An exposed β-strand edge poses a particular chemical problem: its backbone needs hydrogen-bond partners in the proper register, while the surrounding side chains mix greasy surface with positive charge. This site belongs to a uracil-DNA glycosylase-like domain-containing protein from Deferribacter, and the starting design, an 88-residue minibinder, lays its third strand along it. All structures and outcomes here are computed predictions, untested by experiment.

Target sequence: MCRKWALNLLEEVKNVWEIASSKDKNNIVEKNGFAVFYSKVRKNPELMIIGYNPGGGDKDFNIEDVFNLEKEHEYIKYSGKNNKNEKYKTAVVMYNLFEEIGKLELLEKSVKLNLIFFRSKSKKEWLSLDKELRISLEQFCFGKVKEIVDYINPKIILLEGLETFDLFISEILNKRYGVTKVKITSVYAYSDKSCRRLFAKTEFNGKKLLGIIHPSYFDGRVIKYLEKEL

Starting binder: MEKFKLTVIFEDEPGTIGAKSEEQYEALIDEVEAYLESLGVDYLLITEEVEDIDTGREAQKARIELDDATEDAEEIFDFVAELDDDND

Predicted starting complex, target first:
């Protein structure tokens, strides 16, 4: 159990949240709050799942929930399988995806977090923050994500969304780990008027880094590429 | 689409070059890397192998199924980072 480490990390985020709240003239940071882990915290998990930032417009902020290290995995709790009225799209899609490939245990035992810890109702609301404040919060989060990856030490990192995948490479691997050369394999799908990146993979320090098209825009063709890597 | 892509990021600005053959691509990587090293600047070099699939019919079917099962895709889209320009 890595309880002490996790609580110290959460206290650091809380301190930054308090300072940012005092600087935010629109009271968005204070009202929305923060969250770091959406699962139990474990060392050496097979899988870590990283999203961009917390979903918008949901429940009142409860700091006691943030510090609860015994919480059920978000994608299990909100899958709709146990409580039909407590579900949301990303959780339903991710649960069904891992069920389809026969890896529900892998999902349940994964560590889940986001690149950005500070909640907002939408990307529009996040971008409405004072630019200097927003950038400082983002840079703080990226530094802590590196610390989390170093301490937790997952074998596989799954990034939800190809934009999240690219951001992890540029902000985490390059700017914080000092990696200057990254080799990627990507899968693209065409339609009449669009070209979608469905899946990407690379390796970093013996870890698999995988990116998938964000679950909110689910495309079932991603399953066969992800299955090969999990 | 080019089967091989080389992206160079310098001062947070990307530039991408494609190549159709692996031999041409490897030579390009070596030349670009040597040049960037000679400048002594901070950079990120991304080498990418691309697989593309013709999925027009499958993409339309997948979007229909998602729309039928979705709750509030617009709110999720606003919160999730932007997709590229080809998302309709």
């Amino acid at each position: 159990m890595c309880r002490k480490w996790a609580l110290n990390l959460l206290e650091e985020v809380k301190n930054v949240w308090e300072i940012a709240s005092s600087k935010d003239k629109n009271n968005i940071v204070e009202k929305n709050g923060f969250a770091v882990f959406y699962s139990k915290v474990r060392k050496n998990p097979e899988l870590m799942i990283i999203g961009y930032n917390p979903g918008g417009g949901d429940k009142d902020f409860n700091i006691e929930d943030v510090f609860n290290l015994e919480k059920e995995h978000e994608y299990i709790k909100y899958s709709g399988k146990n409580n039909k009225n407590e579900k949301y799209k990303t959780a339903v899609v991710m649960y069904n995806l891992f069920e389809e490939i026969g890896k529900l245990e892998l999902l349940e035992k994964s560590v889940k977090l986001n690149l950005i810890f500070f909640r907002s109702k939408s990307k529009k609301e996040w971008l409405s923050l004072d630019k200097e404040l927003r950038i400082s919060l983002e840079q703080f989060c990226f530094g802590k994500v590196k610390e989390i990856v170093d301490y937790i030490n997952p074998k596989i990192i799954l990034l939800e969304g190809l934009e999240t995948f690219d951001l992890f490479i540029s902000e985490i691997l390059n700017k914080r780990y000092g990696v200057t050369k990254v080799k990627i394999t990507s899968v693209y799908a065409y339609s009449d008027k669009s070209c979608r990146r469905l899946f990407a993979k690379t390796e970093f320090n013996g870890k698999k880094l995988l990116g998938i098209i964000h679950p909110s825009y689910f495309d079932g063709r991603v399953i066969k590429y992800l299955e090969k890597e999990l | 689409m080019e089967k091989f892509k080389l992206t160079v990021i310098f001062e947070d600005e990307p530039g991408t070059i494609g190549a159709k053959s692996e031999e041409q691509y490897e030579a390009l990587i070596d030349e670009v890397e040597a040049y960037l090293e000679s400048l002594g600047v901070d950079y990120l070099l991304i080498t990418e192998e691309v697989e593309d699939i013709d999925t027009g019919r499958e993409a339309q079917k997948a979007r229909i199924e998602l729309d039928d099962a979705t709750e509030d895709a617009e709110e999720i889209f606003d919160f999730v980072a932007e997709l590229d320009d080809d998302n309709d």

Each candidate mutates the current lead, initially the starting binder, and is compared with it.

## Positions 80 and 83

What do Val80Ala and Leu83Ile do in the binder's second helix?

Predicted affinity hardly moves, so neither is kept. Neither original residue holds a target contact. The binder docks differently, with Ala80 only grazing target Tyr88 and Ile83 brushing target Lys87.

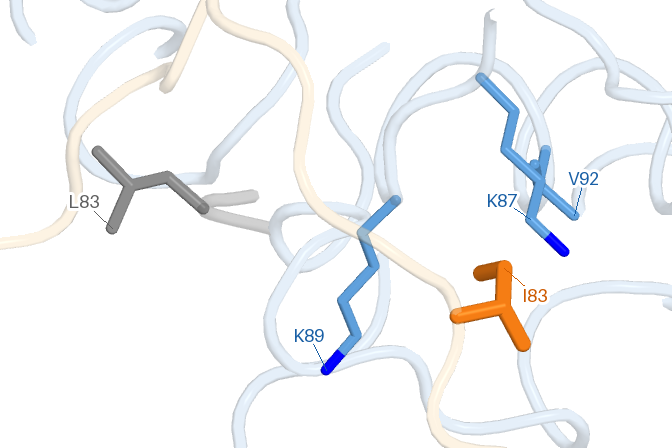
Leu83Ile near target Lys87, Lys89 and Val92, with the old binder overlaid on the new pose (old side chain gray, new orange, target blue). These views use one predicted model apiece and draw its polar contacts as dashes; only those that persist from model to model count as bonds in the text.

## Positions 75 and 79

How do Glu75Ser and Phe79His fare on the same helix?

The calculation is indifferent, and the lead stands. In a different pose, these formerly unengaged positions form hydrogen bonds, Ser75 a backbone one with target Tyr217 and His79 one with target Ser216. New contacts need not mean a better interface.

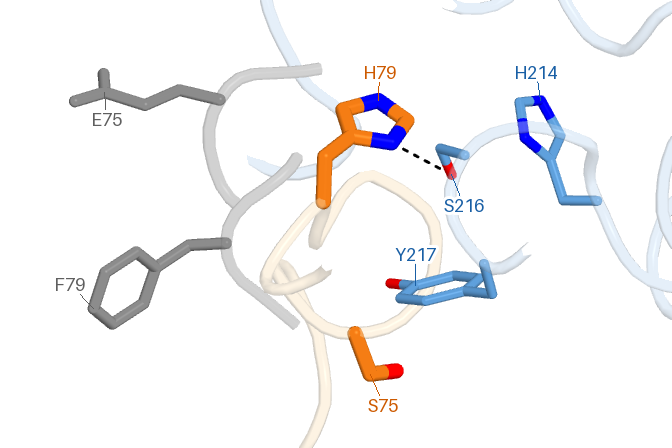
Phe79His and Glu75Ser, overlaid near target His214, Ser216 and Tyr217.

## Positions 29 and 80

What if Ile29Val, in the first helix, accompanies Val80Ala?

Predicted affinity stays level, and both are dropped. Binder Ile29 skims target Lys181, whereas Val29 rests against target Tyr190 in another docking arrangement. Position 80 has no lasting contact either way.

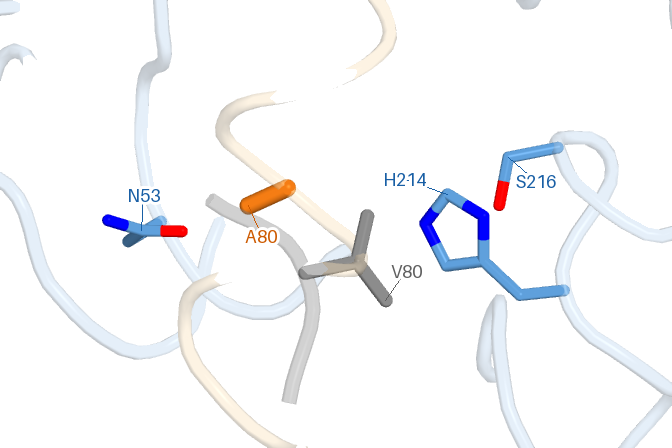
Val80Ala with target Asn53, His214 and Ser216.

## Position 47

What does Thr47Glu do in the pairing strand?

Predicted affinity rises sharply, making this the current lead. Glu47 retains threonine's backbone hydrogen bonds to target Val182 and Ile184 and adds packing against target Lys183. A longer, acidic side chain plausibly suits that lysine, although no salt bridge appears.

The pose also shifts, so the gain may be distributed. Binder Ile53 gains contact with target Tyr188 and Leu198, while binder Asp12 releases target Lys175 and binder Tyr43 loses its hold on target Asn174 and Thr180.

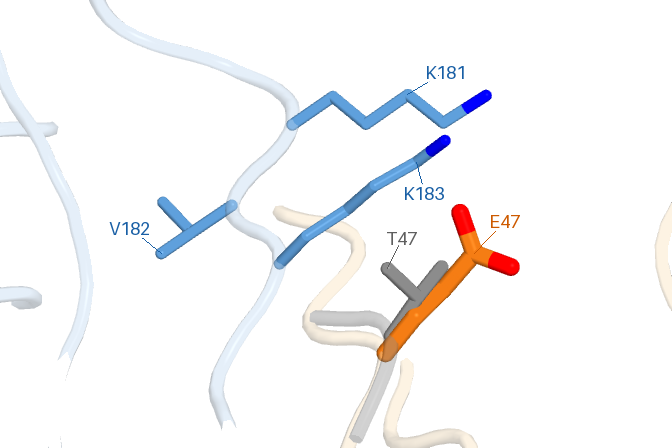
Thr47Glu beside target Lys181, Val182 and Lys183.

## Position 52

How does Asp52Phe fare at that strand's end?

It is strongly disfavored by the calculation. Asp52 lies against target Tyr190, and phenylalanine additionally reaches target Tyr188 and Cys195. But the binder shifts, and its Ile53 loses packing with target Tyr188, Leu198 and Tyr225. The ring seems to gain contacts at its neighbor's expense.

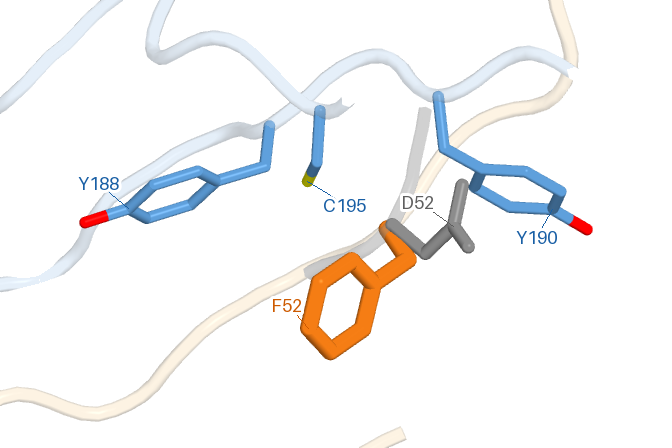
Asp52Phe with target Tyr188, Tyr190 and Cys195.

## Positions 77 and 88

What follows from Phe77Leu in the second helix and Asp88Ser at the binder's tail?

The pair is computed to be favorable and joins Thr47Glu in the current lead. Neither position engages the target before or after, though binder Asp68 gains a salt bridge to target Lys175. The effect is presumably indirect and cannot be assigned to either mutation.

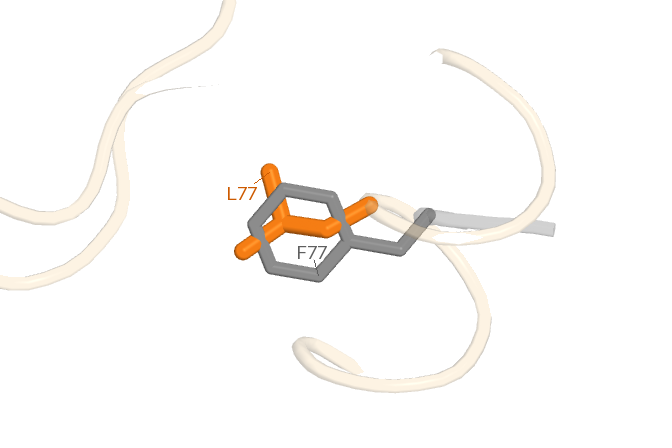
Phe77Leu, with no target residue close enough to draw.

## Position 49

What happens when Glu49Lys reverses a charge in the pairing strand?

Predicted affinity falls. The backbone bonds to target Ile184 and Ser186 survive, but a shift separates binder Ile53 from target Leu198 and binder Asp68 from target Lys175. Glutamate may better suit this lysine-rich stretch of the target.

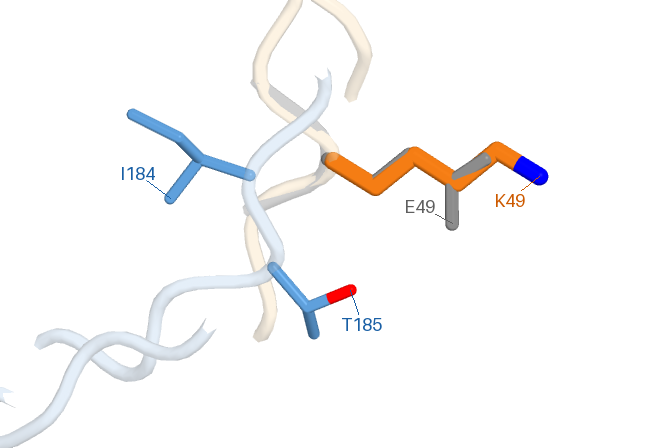
Glu49Lys beside target Ile184 and Thr185.

## Positions 2 and 51

How do Glu2Val, near the binder's start, and Glu51Lys, in the pairing strand, fare together?

The calculation heavily disfavors them. Glu51 pairs its backbone with target Ser186 and Tyr188 and hydrogen-bonds to target Tyr225. Lys51 instead pairs with target Val182, in a different pose. Position 2 stays unengaged, so suspicion falls on Glu51Lys, without proof.

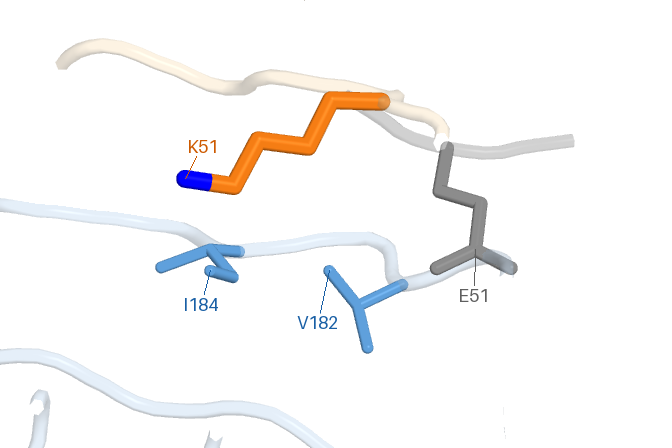
Glu51Lys, overlaid near target Val182 and Ile184.

## Position 48

What does trimming the pairing strand with Glu48Ala do?

Predicted affinity drops steeply. On the target, Glu48 of the binder packs against Ile184 and Ser186, hydrogen-bonds to Ser186 and Tyr188, and forms a salt bridge with Arg197. Alanine merely brushes target Ile184 and Thr185, and the pose shifts. Both reach and charge probably matter here.

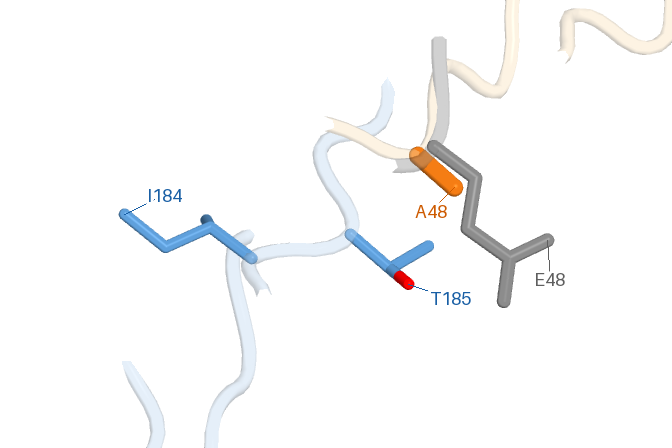
Glu48Ala, overlaid near target Ile184 and Thr185.

## Positions 2 and 60

What if Glu2Val comes with Gln60Lys in the fourth strand?

This candidate is computed to be unfavorable. Neither position contacts the target steadily in either form, yet binder Met1 leaves target Tyr190 and binder Asp68 loses its salt bridge. The contacts do not reveal which mutation is responsible.

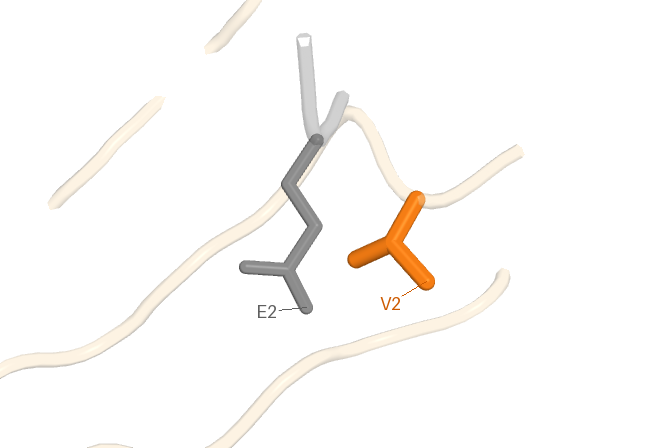
Glu2Val in overlay, with no target residue in drawing range.

## Position 55

How does Thr55Ser affect the loop after the pairing strand?

Predicted affinity is essentially unchanged, and threonine stays. In the current lead this position has no stable target contact, and serine adds none, so the methyl group appears dispensable.

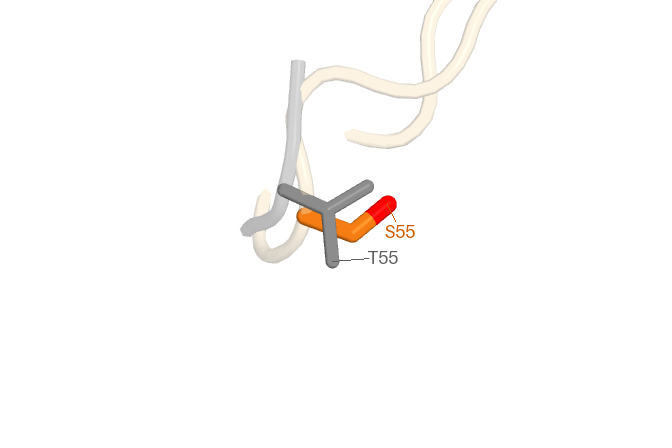
Thr55Ser, with no target residue near enough to show.

## Position 5

What does the charge reversal Lys5Glu do in the first strand?

The calculation has no clear preference, so the lead remains. Neither residue engages the target. Binder Lys61 loses its hydrogen bond to target Tyr188, apparently at little cost.

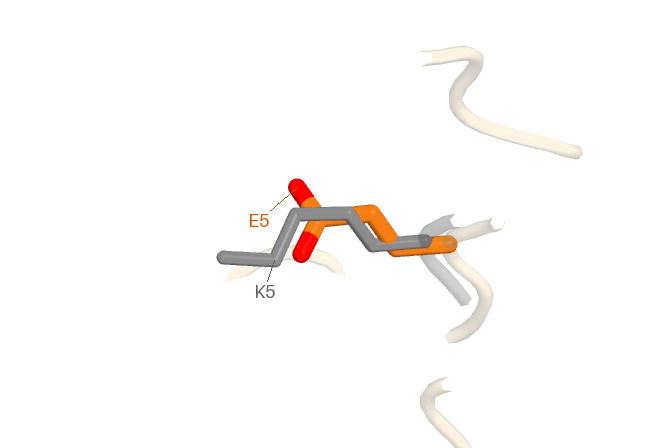
Lys5Glu, with no target residue in drawing range.

## Positions 35 and 51

How does Tyr35Phe, in the first helix, combine with Glu51Lys?

Predicted affinity falls sharply. Position 35 remains off the interface, while Lys51 again pairs with target Val182 in place of Ser186 and Tyr188. The same rearrangement with a different companion mutation strengthens the inference that Glu51Lys upsets the strand register.

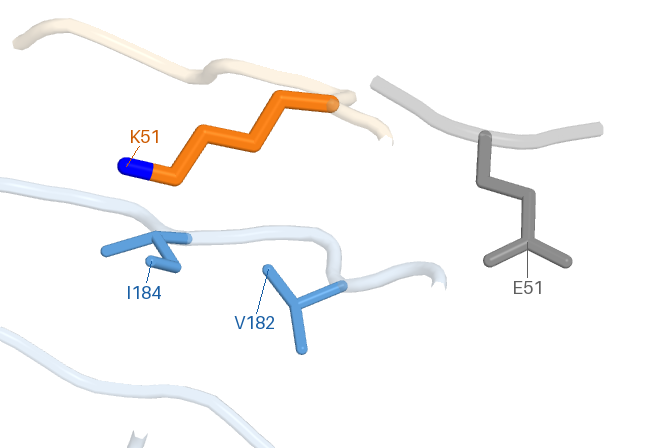
Glu51Lys in overlay beside target Val182 and Ile184.

## Position 57

What comes of Arg57Glu in the fourth strand?

It is computed to be highly unfavorable. Neither residue has a steady target contact, so direct interactions do not explain this. The binder shifts, however: despite some new contacts, its Glu48 loses the salt bridge to target Arg197, and its Glu51 loses backbone pairing with target Tyr188.

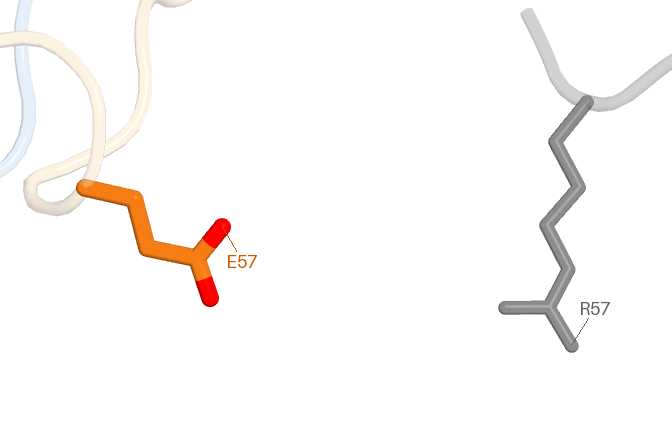
Arg57Glu in overlay, with no target residue close enough to draw.

## Position 53

What does Ile53Gln do just beyond the pairing strand?

The calculation disfavors it. Isoleucine nestles among target Val187, Tyr188, Ala189, Leu198, Arg221 and Tyr225. Glutamine keeps the backbone pairing and reaches target Lys224, but gives up packing with Tyr188, Ala189 and Leu198. Binder Glu51 also loses its bond to target Tyr225. A polar amide likely fits this largely hydrophobic patch less well.

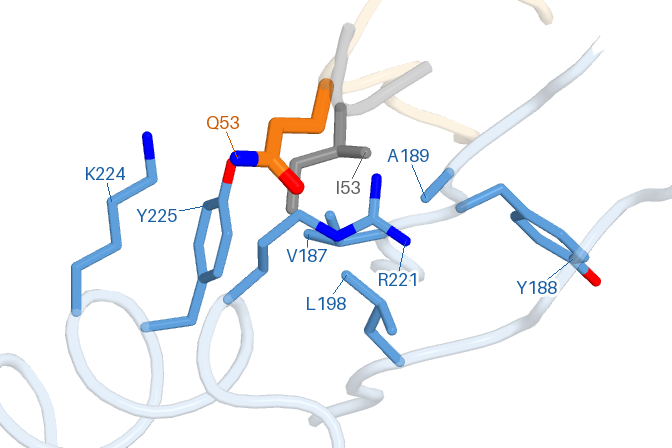
Ile53Gln among target Val187, Tyr188, Ala189, Leu198, Arg221, Lys224 and Tyr225.

## Position 49 again

How does a hydrophobic replacement, Glu49Leu, fare?

Predicted affinity plunges. The backbone still pairs with target Ile184 and Ser186, yet the binder adopts a different pose. With lysine and leucine both disfavored, the carboxylate may help orient the binder, though no specific contact shows how.

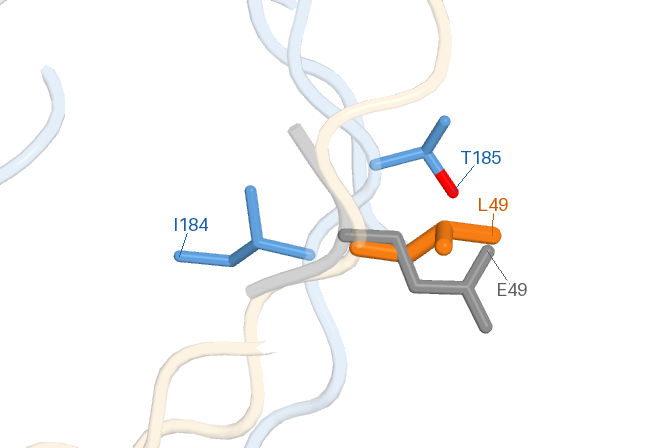
Glu49Leu beside target Ile184 and Thr185.

## Position 43

What happens when Tyr43Gly removes a side chain early in the pairing strand?

The mutation is disfavored by the calculation. Both residues only skim target Thr180. Binder Asp52 and Asp54 gain hydrogen bonds to target Tyr190 and Ser191, respectively, but binder Asp68 loses its salt bridge. Flexible glycine may loosen this end of the strand.

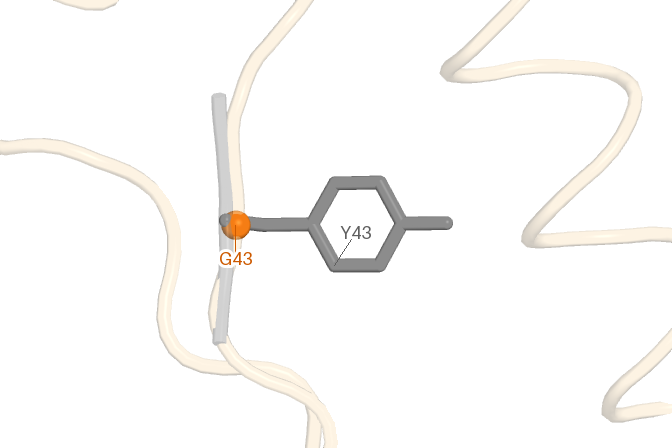
Tyr43Gly, with no target residue near enough to show.

## Position 61

What does Lys61Met change in the fourth strand?

Predicted affinity holds about steady, and the mutation is not kept. Methionine trades lysine's hydrogen bond to target Tyr188 for packing against the same residue, suggesting that either interaction is acceptable.

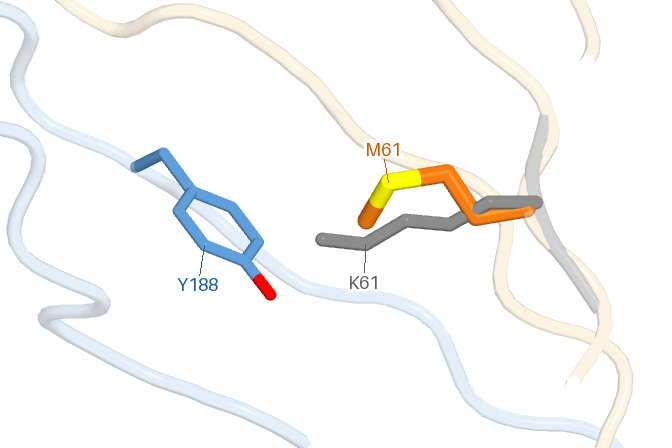
Lys61Met beside target Tyr188.

## The design and its target

The best design overall carries Thr47Glu, Phe77Leu and Asp88Ser. The calculation strongly favors it over the start and models its interface with confidence.

Final binder: MEKFKLTVIFEDEPGTIGAKSEEQYEALIDEVEAYLESLGVDYLLIEEEVEDIDTGREAQKARIELDDATEDAEEILDFVAELDDDNS

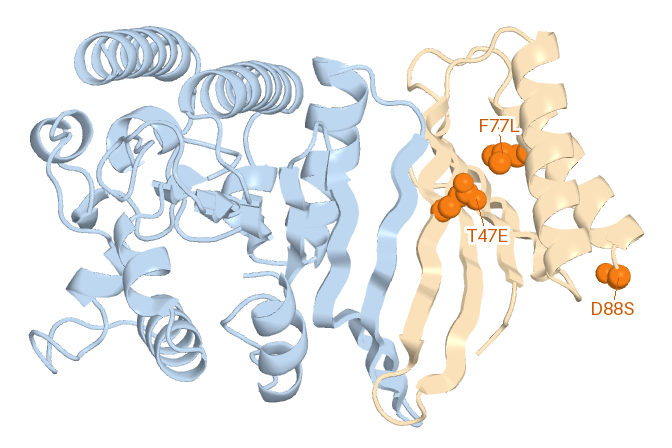
The final complex, with the target pale blue, the binder pale orange and side chains that differ from the start as orange spheres.

What, then, does this target want from a binder?

The predictions favor a strand whose backbone, at binder positions 45, 47, 49, 51 and 53, pairs in register along target Thr180 to Tyr188. They favor glutamate at 47 against target Lys183, at 48 for target Ser186, Tyr188 and Arg197, at 49 for less evident reasons, and probably at 51 near target Tyr225. Hydrophobic side chains flank this acidic run: binder Leu44, Leu45 and Ile46, which go untested, and Ile53, which is preferred to glutamine. Around the rim, binder Asp54, Arg63 and Asp68 form salt bridges with target Arg221, Asp166 and Lys175, respectively.

The predictions argue against removing or reversing the strand's acidic charges, placing a bulky ring at 52, or using glycine at 43. Nor do they reward negative charge everywhere: it makes little difference at binder position 5 and is strongly disfavored at 57, where even a residue without direct contact can unsettle the modelled pairing.